# Stepwise mutations in a nanobody against KdgF

The starting design is a 126-residue nanobody (VHH) modelled against the pectin degradation protein KdgF from Mycobacteriales, which it meets with all three CDRs and part of its framework.

Target sequence: MQANIFDVKEMIGFKPVQGMDGRAVFGAHMQLTYVTFEPGTVVPIHSHPQEQIGLLLRGDATLLLDTGEVQLTELSSYVVPGDVRHGLVVGWEGAVFVEAFHPVRQDYVDAARGKDVVPFQ

Starting nanobody: QVQLQESGGGLVQPGGSLRLSCAASGFTFSETIMYWVRQAPEKGLEWVSTILSKSGRTYYKDSVKGRFTVSRDNAKNTLYLQMNSLKPEDAAQYYCAKMPDVDGPPQQYNDGEEYRGQGTQVTVSS

Folding the sequences together gives this model.
């Protein structure tokens, strides 16, 4: 096995929801996704078994949790444990996130349609 | 059964004002994030404004900031959009929408008509 090098600028984005462009690097056990959101994008309240760590690089957004609404600003980060319900409302300037998942999101693998980095086994 | 009914559209001159209303039923309105979208002829849906349920924080598309005000009356299950200083580019069918709540991953989310009303027409002309 060998290291694989990726440049997210060269990837074709996939769009899990309207207003979201995702570009994912898939490892054997974890995934890193560079996400750009259009202004006003709504990510529905949902859950998944994967633990998610997010970092807001640009813009602003509100993280929606059953326990409350959490305003995110640049360099805010968060951990959403597996199966915890969450959603997102993106501010008027849009937003750029880096999101990590463990284990890999198979729905993102399917959305990428094999045009990006080869998902691990 | 989610129902959303928009009203208050009409014909106004540039610089005029309208207040849109959206009557909601079939869900817990006071705990639901609500938003306005609009659609001009031959264009896609365009986000206009959002109001959060818990904090009441509001968000606006940049081109309407300072002119539009979204608000809600939880006792009446009603969402409002006050539109001032209307411009020709604001002419559109306006829809209120509730935030979807879906099982599983968000890729199953669709911007489906079951999450918004039938709309109300805003026309801006001299």
């Amino acid at each position: 096995m060998q290291a694989n090098i990726f440049d997210v600028k060269e990837m074709i984005g996939f769009k899990p929801v309207q207003g979201m462009d995702g570009r994912a690097v898939f490892g054997a056990h974890m995934q890193l996704t560079y996400v750009t959101f259009e202004p006003g994008t709504v990510v529905p309240i949902h859950s998944h078994p994967q633990e998610q760590i997010g970092l807001l690089l640009r813009g602003d957004a509100t993280l929606l949790l059953d326990t409350g609404e959490v305003q995110l600003t640049e360099l805010s980060s968060y951990v959403v444990p597996g199966d915890v319900r969450h959603g997102l409302v993106v501010g008027w300037e849009g937003a750029v996130f880096v999101e990590a998942f463990h284990p890999v999101r198979q729905d993102y693998v399917d959305a990428a349609r094999g045009k990006d980095v080869v998902p691990f086994q | 059964q989610v129902q959303l009914q928009e009203s208050g559209g009409g014909l106004v001159q540039p610089g005029g004002s309208l207040r849109l209303s959206c009557a909601a039923s079939g869900f817990t309105f006071s705990e639901t994030i609500m938003y306005w979208v609009r659609q001009a002829p031959e264009k896609g849906l365009e986000w206009v404004s959002t109001i959060l349920s818990k904090s009441g924080r509001t968000y606006y598309k940049d081109s309407v900031k300072g002119r539009f005000t979204v608000s809600r009356d939880n006792a009446k299950n009603t969402l409002y959009l006050q539109m001032n200083s209307l411009k020709p580019e604001d002419a559109a069918q306006y829809y209120c929408a509730k935030m979807p709540d879906v099982d599983g991953p968000p890729q199953q989310y669709n911007d489906g008509e079951e999450y918004r009303g039938q709309g109300t027409q805003v026309t801006v002309s001299s």

Numbering is sequential along each chain and follows no antibody scheme. In CDR2, S53, K54 and S55 hydrogen-bond to target E69, with binder L52 packed alongside. In CDR1, I33 and Y35 rest on target L64 and V42 respectively, while framework W47 lies against target P39, G40 and W92. CDR3 spreads over the target loops around V17 and P44.

All structures and binding outcomes here are computed, and none has been checked by experiment. Each step makes one mutation in the reference, meaning the best design so far.

## Step 1: P100A

The P100A variant is predicted to bind less strongly. In CDR3, P100 sits against target P44, and with alanine there the complex has no reliable pose. The loop may need proline's packing or stiffness in this background, and the starting design remains the reference.

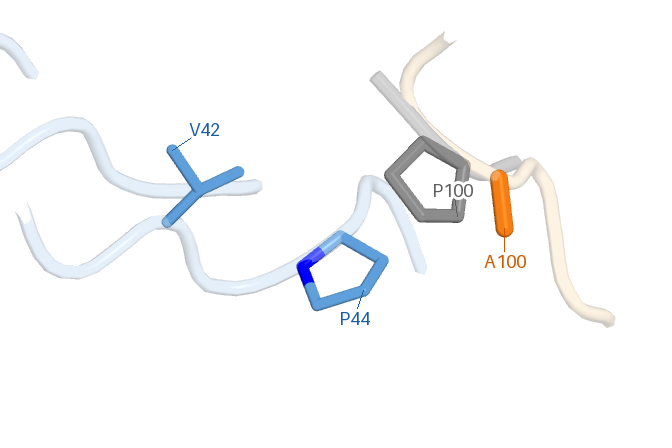
P100A beside target V42 and P44, with the old side chain in gray, the new one in orange and target residues in blue. Only one of the repeated predictions is pictured each time, with dashes for its possible hydrogen bonds; the discussion ignores those that don't recur across predictions.

## Step 2: L52P

Relative to the reference, L52P is expected to be detrimental to binding. Binder L52 nestles against target T62, E69 and V89, whereas the proline variant cannot be placed with confidence. Proline has less reach and no backbone NH, so it may both shrink that contact and distort CDR2.

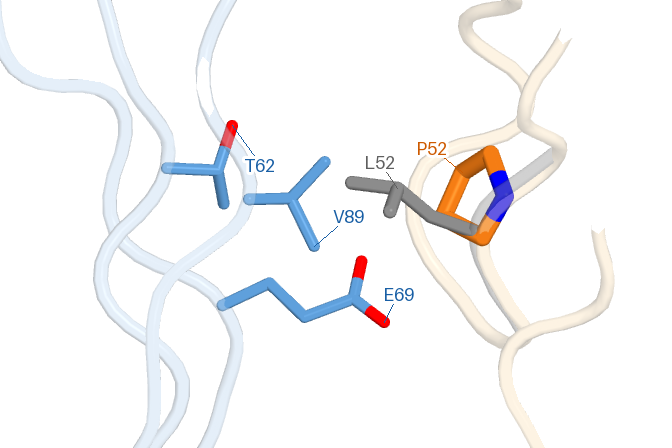
L52P laid onto the earlier design's pose, with target T62, E69 and V89.

## Step 3: L52E

Here is the call for L52E: predicted binding is down. Leucine's packing gives way to an uncertain pose. A plausible reason is that glutamate brings a negative charge next to target E69 while offering little to nonpolar target V89.

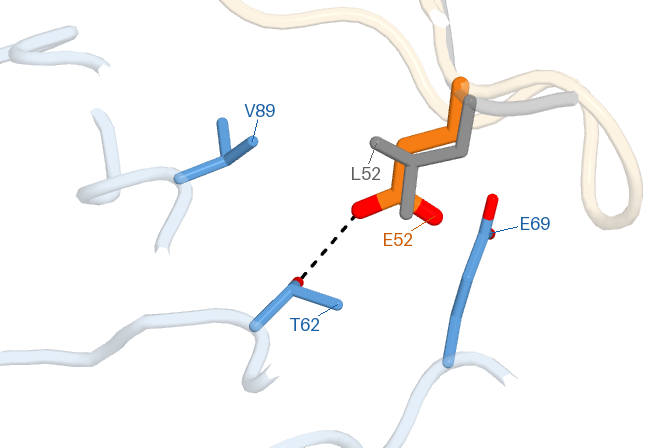
L52E with target T62, E69 and V89.

## Step 4: S55E

The short version for S55E: worse predicted binding. Binder S55 hydrogen-bonds to target E69 through both backbone and side chain, and no dependable pose emerges after the swap. Glutamate lacks serine's hydroxyl donor and probably repels the target carboxylate too.

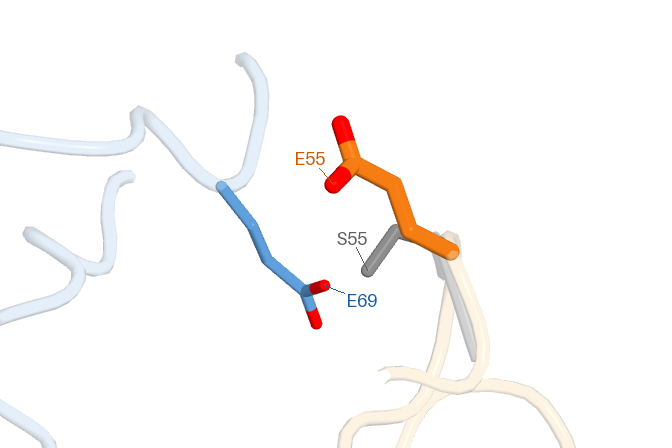
S55E beside target E69.

## Step 5: I33Q

In the model, I33Q seems unfavorable to binding. Binder I33 makes a hydrophobic contact with target L64, and the glutamine variant finds no convincing placement. A polar amide is presumably a poor partner for that leucine.

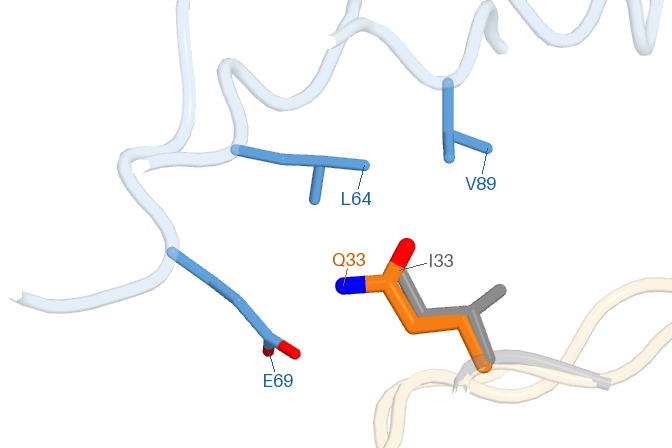
I33Q superimposed on the earlier design's pose, with target L64, E69 and V89.

## Step 6: L52R

The L52R variant is expected to bind more weakly. Its pose is again unreliable, suggesting that leucine's fit against target T62, E69 and V89 matters more than offering E69 an opposite charge. The reference is still the starting design.

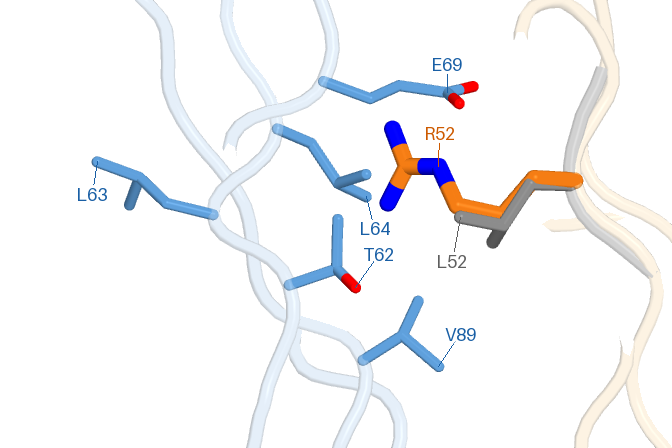
L52R laid onto the earlier design's pose, near target T62, L64, E69 and V89.

## Step 7: G112W

G112W is predicted to benefit binding relative to the reference. Neither glycine nor tryptophan at this CDR3 position holds a consistent contact with the target, so contacts do not explain the gain. Replacing a flexible glycine might restrict the loop's shape. The G112W variant becomes the reference.

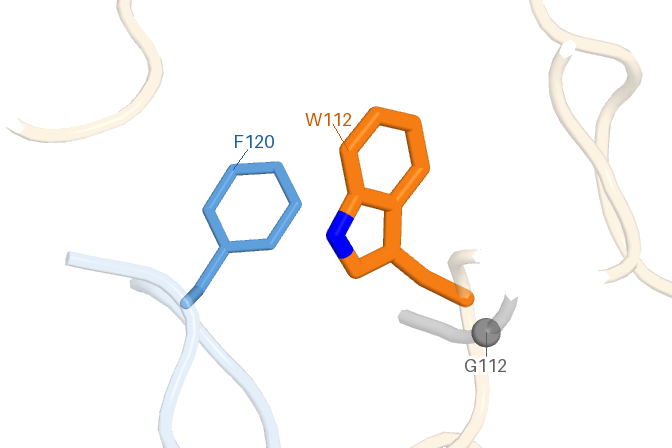
G112W shown with target F120.

## Step 8: D101E

The call for D101E is that computed binding stays about flat. Binder D101 forms a salt bridge with target R85, while the longer glutamate has no persistent contact. That bridge apparently contributes little in this background, and the reference keeps aspartate.

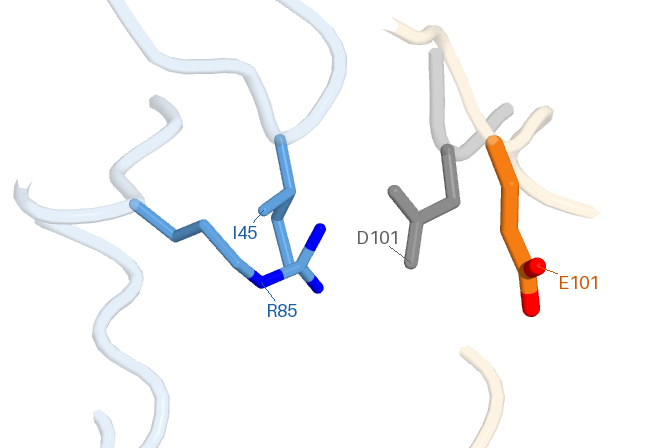
D101E with target I45 and R85.

## Step 9: S55F

In short, S55F gives far worse predicted binding. Where serine hydrogen-bonds to target E69, phenylalanine leaves the complex without a trustworthy pose. The ring is bulky and has no hydroxyl, so together with S55E this points to a need for a small hydrogen-bond donor. Serine stays.

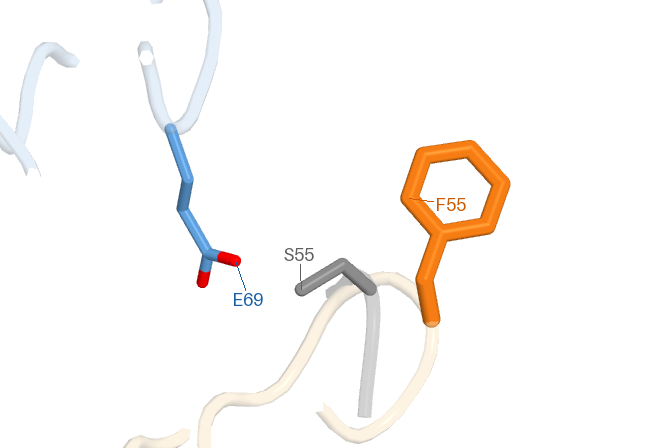
S55F beside target E69.

## Step 10: D111P

Placed in the reference, D111P appears favorable to modelled binding. Binder D111 has no stable target contact, and proline only grazes target Q18 and V42. Elsewhere in CDR3, however, P105 gains packing against target H46, H48 and R105. Proline's restricted backbone may therefore help by positioning the loop. D111P is carried forward with G112W.

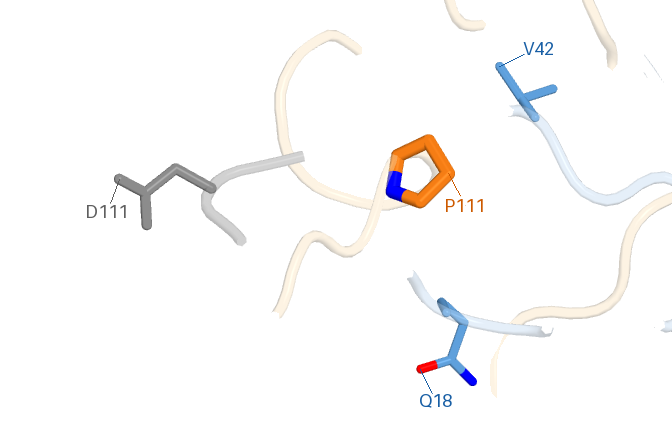
D111P near target Q18 and V42, with the old binder laid onto the new pose.

## Step 11: Q108Y

The Q108Y variant is predicted to bind about as strongly. Binder Q108 hydrogen-bonds to the backbone of target K15 and pairs backbone to backbone with target P16. Tyrosine keeps only the latter bond, and binder P105 loses its contact with target R105. The backbone pairing seems to be what matters here, and the reference retains glutamine.

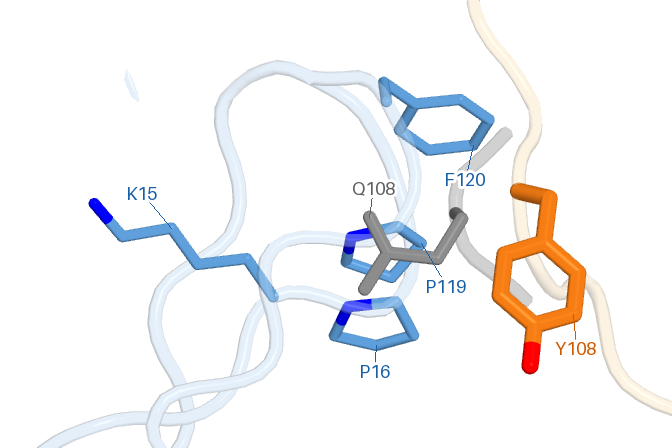
Q108Y with target K15, P16, P119 and F120.

## Step 12: P105H

Compared with the reference, P105H is expected to hurt binding. Proline lies against target H46, H48 and R105, whereas histidine contacts and hydrogen-bonds to target D107. Binder Q107 picks up target P16, but binder V102 loses target H46, and binder Y109 loses its backbone bonds to target P16 and Q18. The new contacts likely fail to repay that wider disruption, so proline stays.

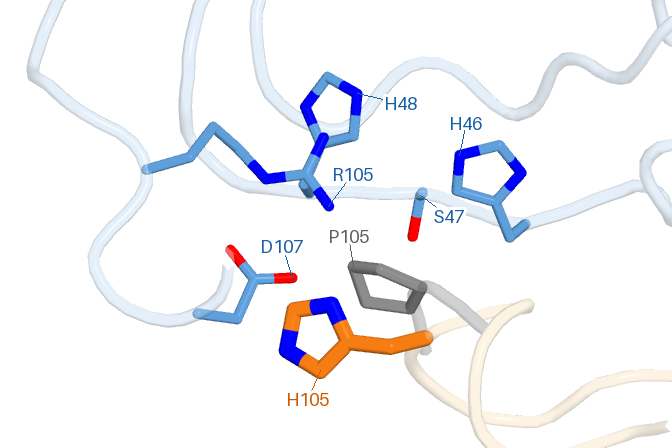
P105H among target H46, S47, H48, R105 and D107.

## Step 13: Y109Q

Here is the call for Y109Q: predicted binding is sharply down. Binder Y109 lies against target V17 and P44 while its backbone bonds to target P16 and Q18. Glutamine merely brushes Q18. Binder V102 also loses target P44 and H46, and binder P105 loses H46 as well. The aromatic ring, which the reference keeps, probably anchors much of CDR3.

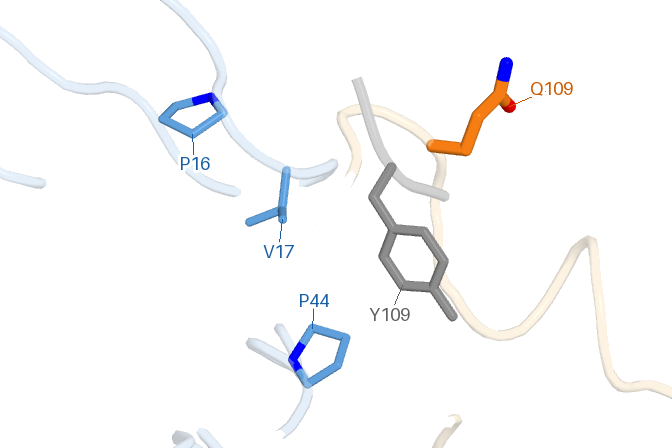
Y109Q with target P16, V17 and P44.

## Step 14: D101E

The short version for D101E: better predicted binding. In the current reference, binder D101 has no lasting target contact, while glutamate reaches target R85 for a salt bridge and leans on target I45. Binder I33, M99 and P100 gain packing with target V89, I45 and V42 respectively. In exchange, binder K54 loses hydrogen bonds to the backbone of target L65 and D66, and binder V102 loses target H46.

The only sequence difference from step 8 is D111P, which may position the loop so that glutamate's extra methylene becomes useful. D101E joins the reference.

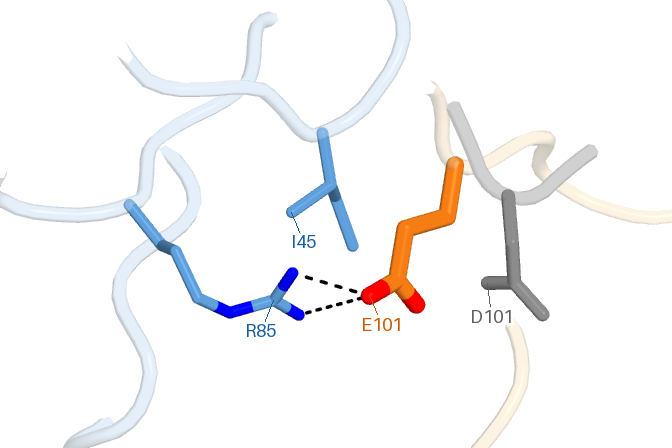
D101E beside target I45 and R85.

## Step 15: P100A

In this reference, P100A seems favorable to predicted binding. Alanine gives up proline's packing against target V42 and P44 but preserves the backbone bond with target I45. Binder K54 regains its bond to the backbone of target D66, and binder D62 and Y109 gain contacts with target W92 and V17 respectively. Binder M99 loses target P44, and binder N110 loses a hydrogen bond to target Q18.

This reverses step 1. With D111P and D101E present, the loop may no longer need proline's constraint at position 100. P100A is kept.

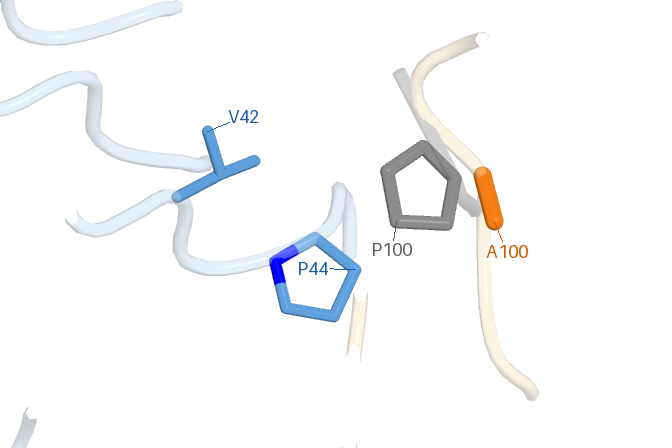
P100A with target V42 and P44.

## Step 16: L52Q

Relative to the reference, L52Q is predicted to be strongly detrimental to binding. Leucine still fits against target T62, E69 and V89, and the glutamine variant has no credible pose. Since glutamine is uncharged, lost hydrophobic fit is the likeliest explanation common to all the replacements here. Leucine stays.

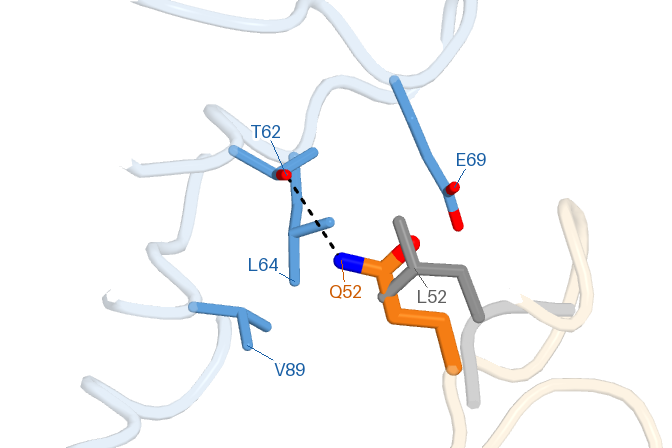
L52Q with target T62, L64, E69 and V89.

## The design with P100A, D101E, D111P and G112W

The best design overall is: QVQLQESGGGLVQPGGSLRLSCAASGFTFSETIMYWVRQAPEKGLEWVSTILSKSGRTYYKDSVKGRFTVSRDNAKNTLYLQMNSLKPEDAAQYYCAKMAEVDGPPQQYNPWEEYRGQGTQVTVSS

Its predicted binding is far better than the start's, and its interface is modelled with confidence. In this complex, binder P111 rests on target V17 and V42, and binder W112 covers target G40, T41 and V42, contacts that are absent when the tryptophan first enters.

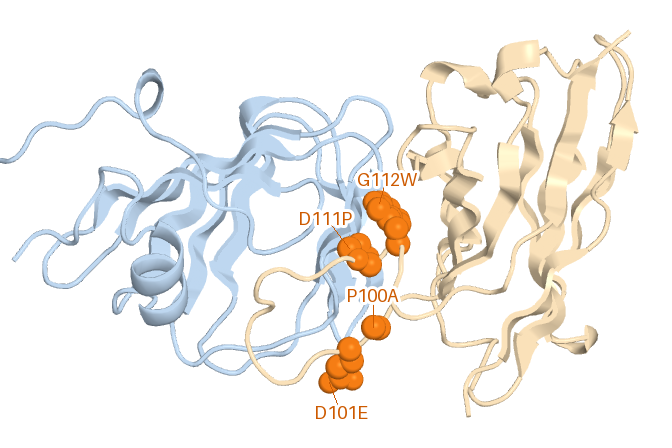
The whole final complex, with the target in pale blue, the binder in pale orange and the side chains of P100A, D101E, D111P and G112W as orange spheres.

## What KdgF wants from a binder

The predictions favor hydrophobic side chains at binder positions 33 and 52, facing the target patch around L64 and V89. Next to them, binder residues 53 to 55 should supply hydrogen bonds to target E69, with a small donor such as serine at 55. Avoid glutamine at 33, proline or polar and charged residues at 52, and acidic or bulky residues at 55.

In CDR3, the models favor aromatic Y109 against target V17 and P44, along with backbone pairing to target P16, Q18 and I45. They disfavor glutamine at binder position 109 and histidine in place of proline at 105, while 108 tolerates tyrosine. Tryptophan at 112 and proline at 111 each improve predicted binding. Glutamate at 101, reaching target R85, and alanine at 100 are favored only after other CDR3 mutations, so judge both in the context of the loop that carries them.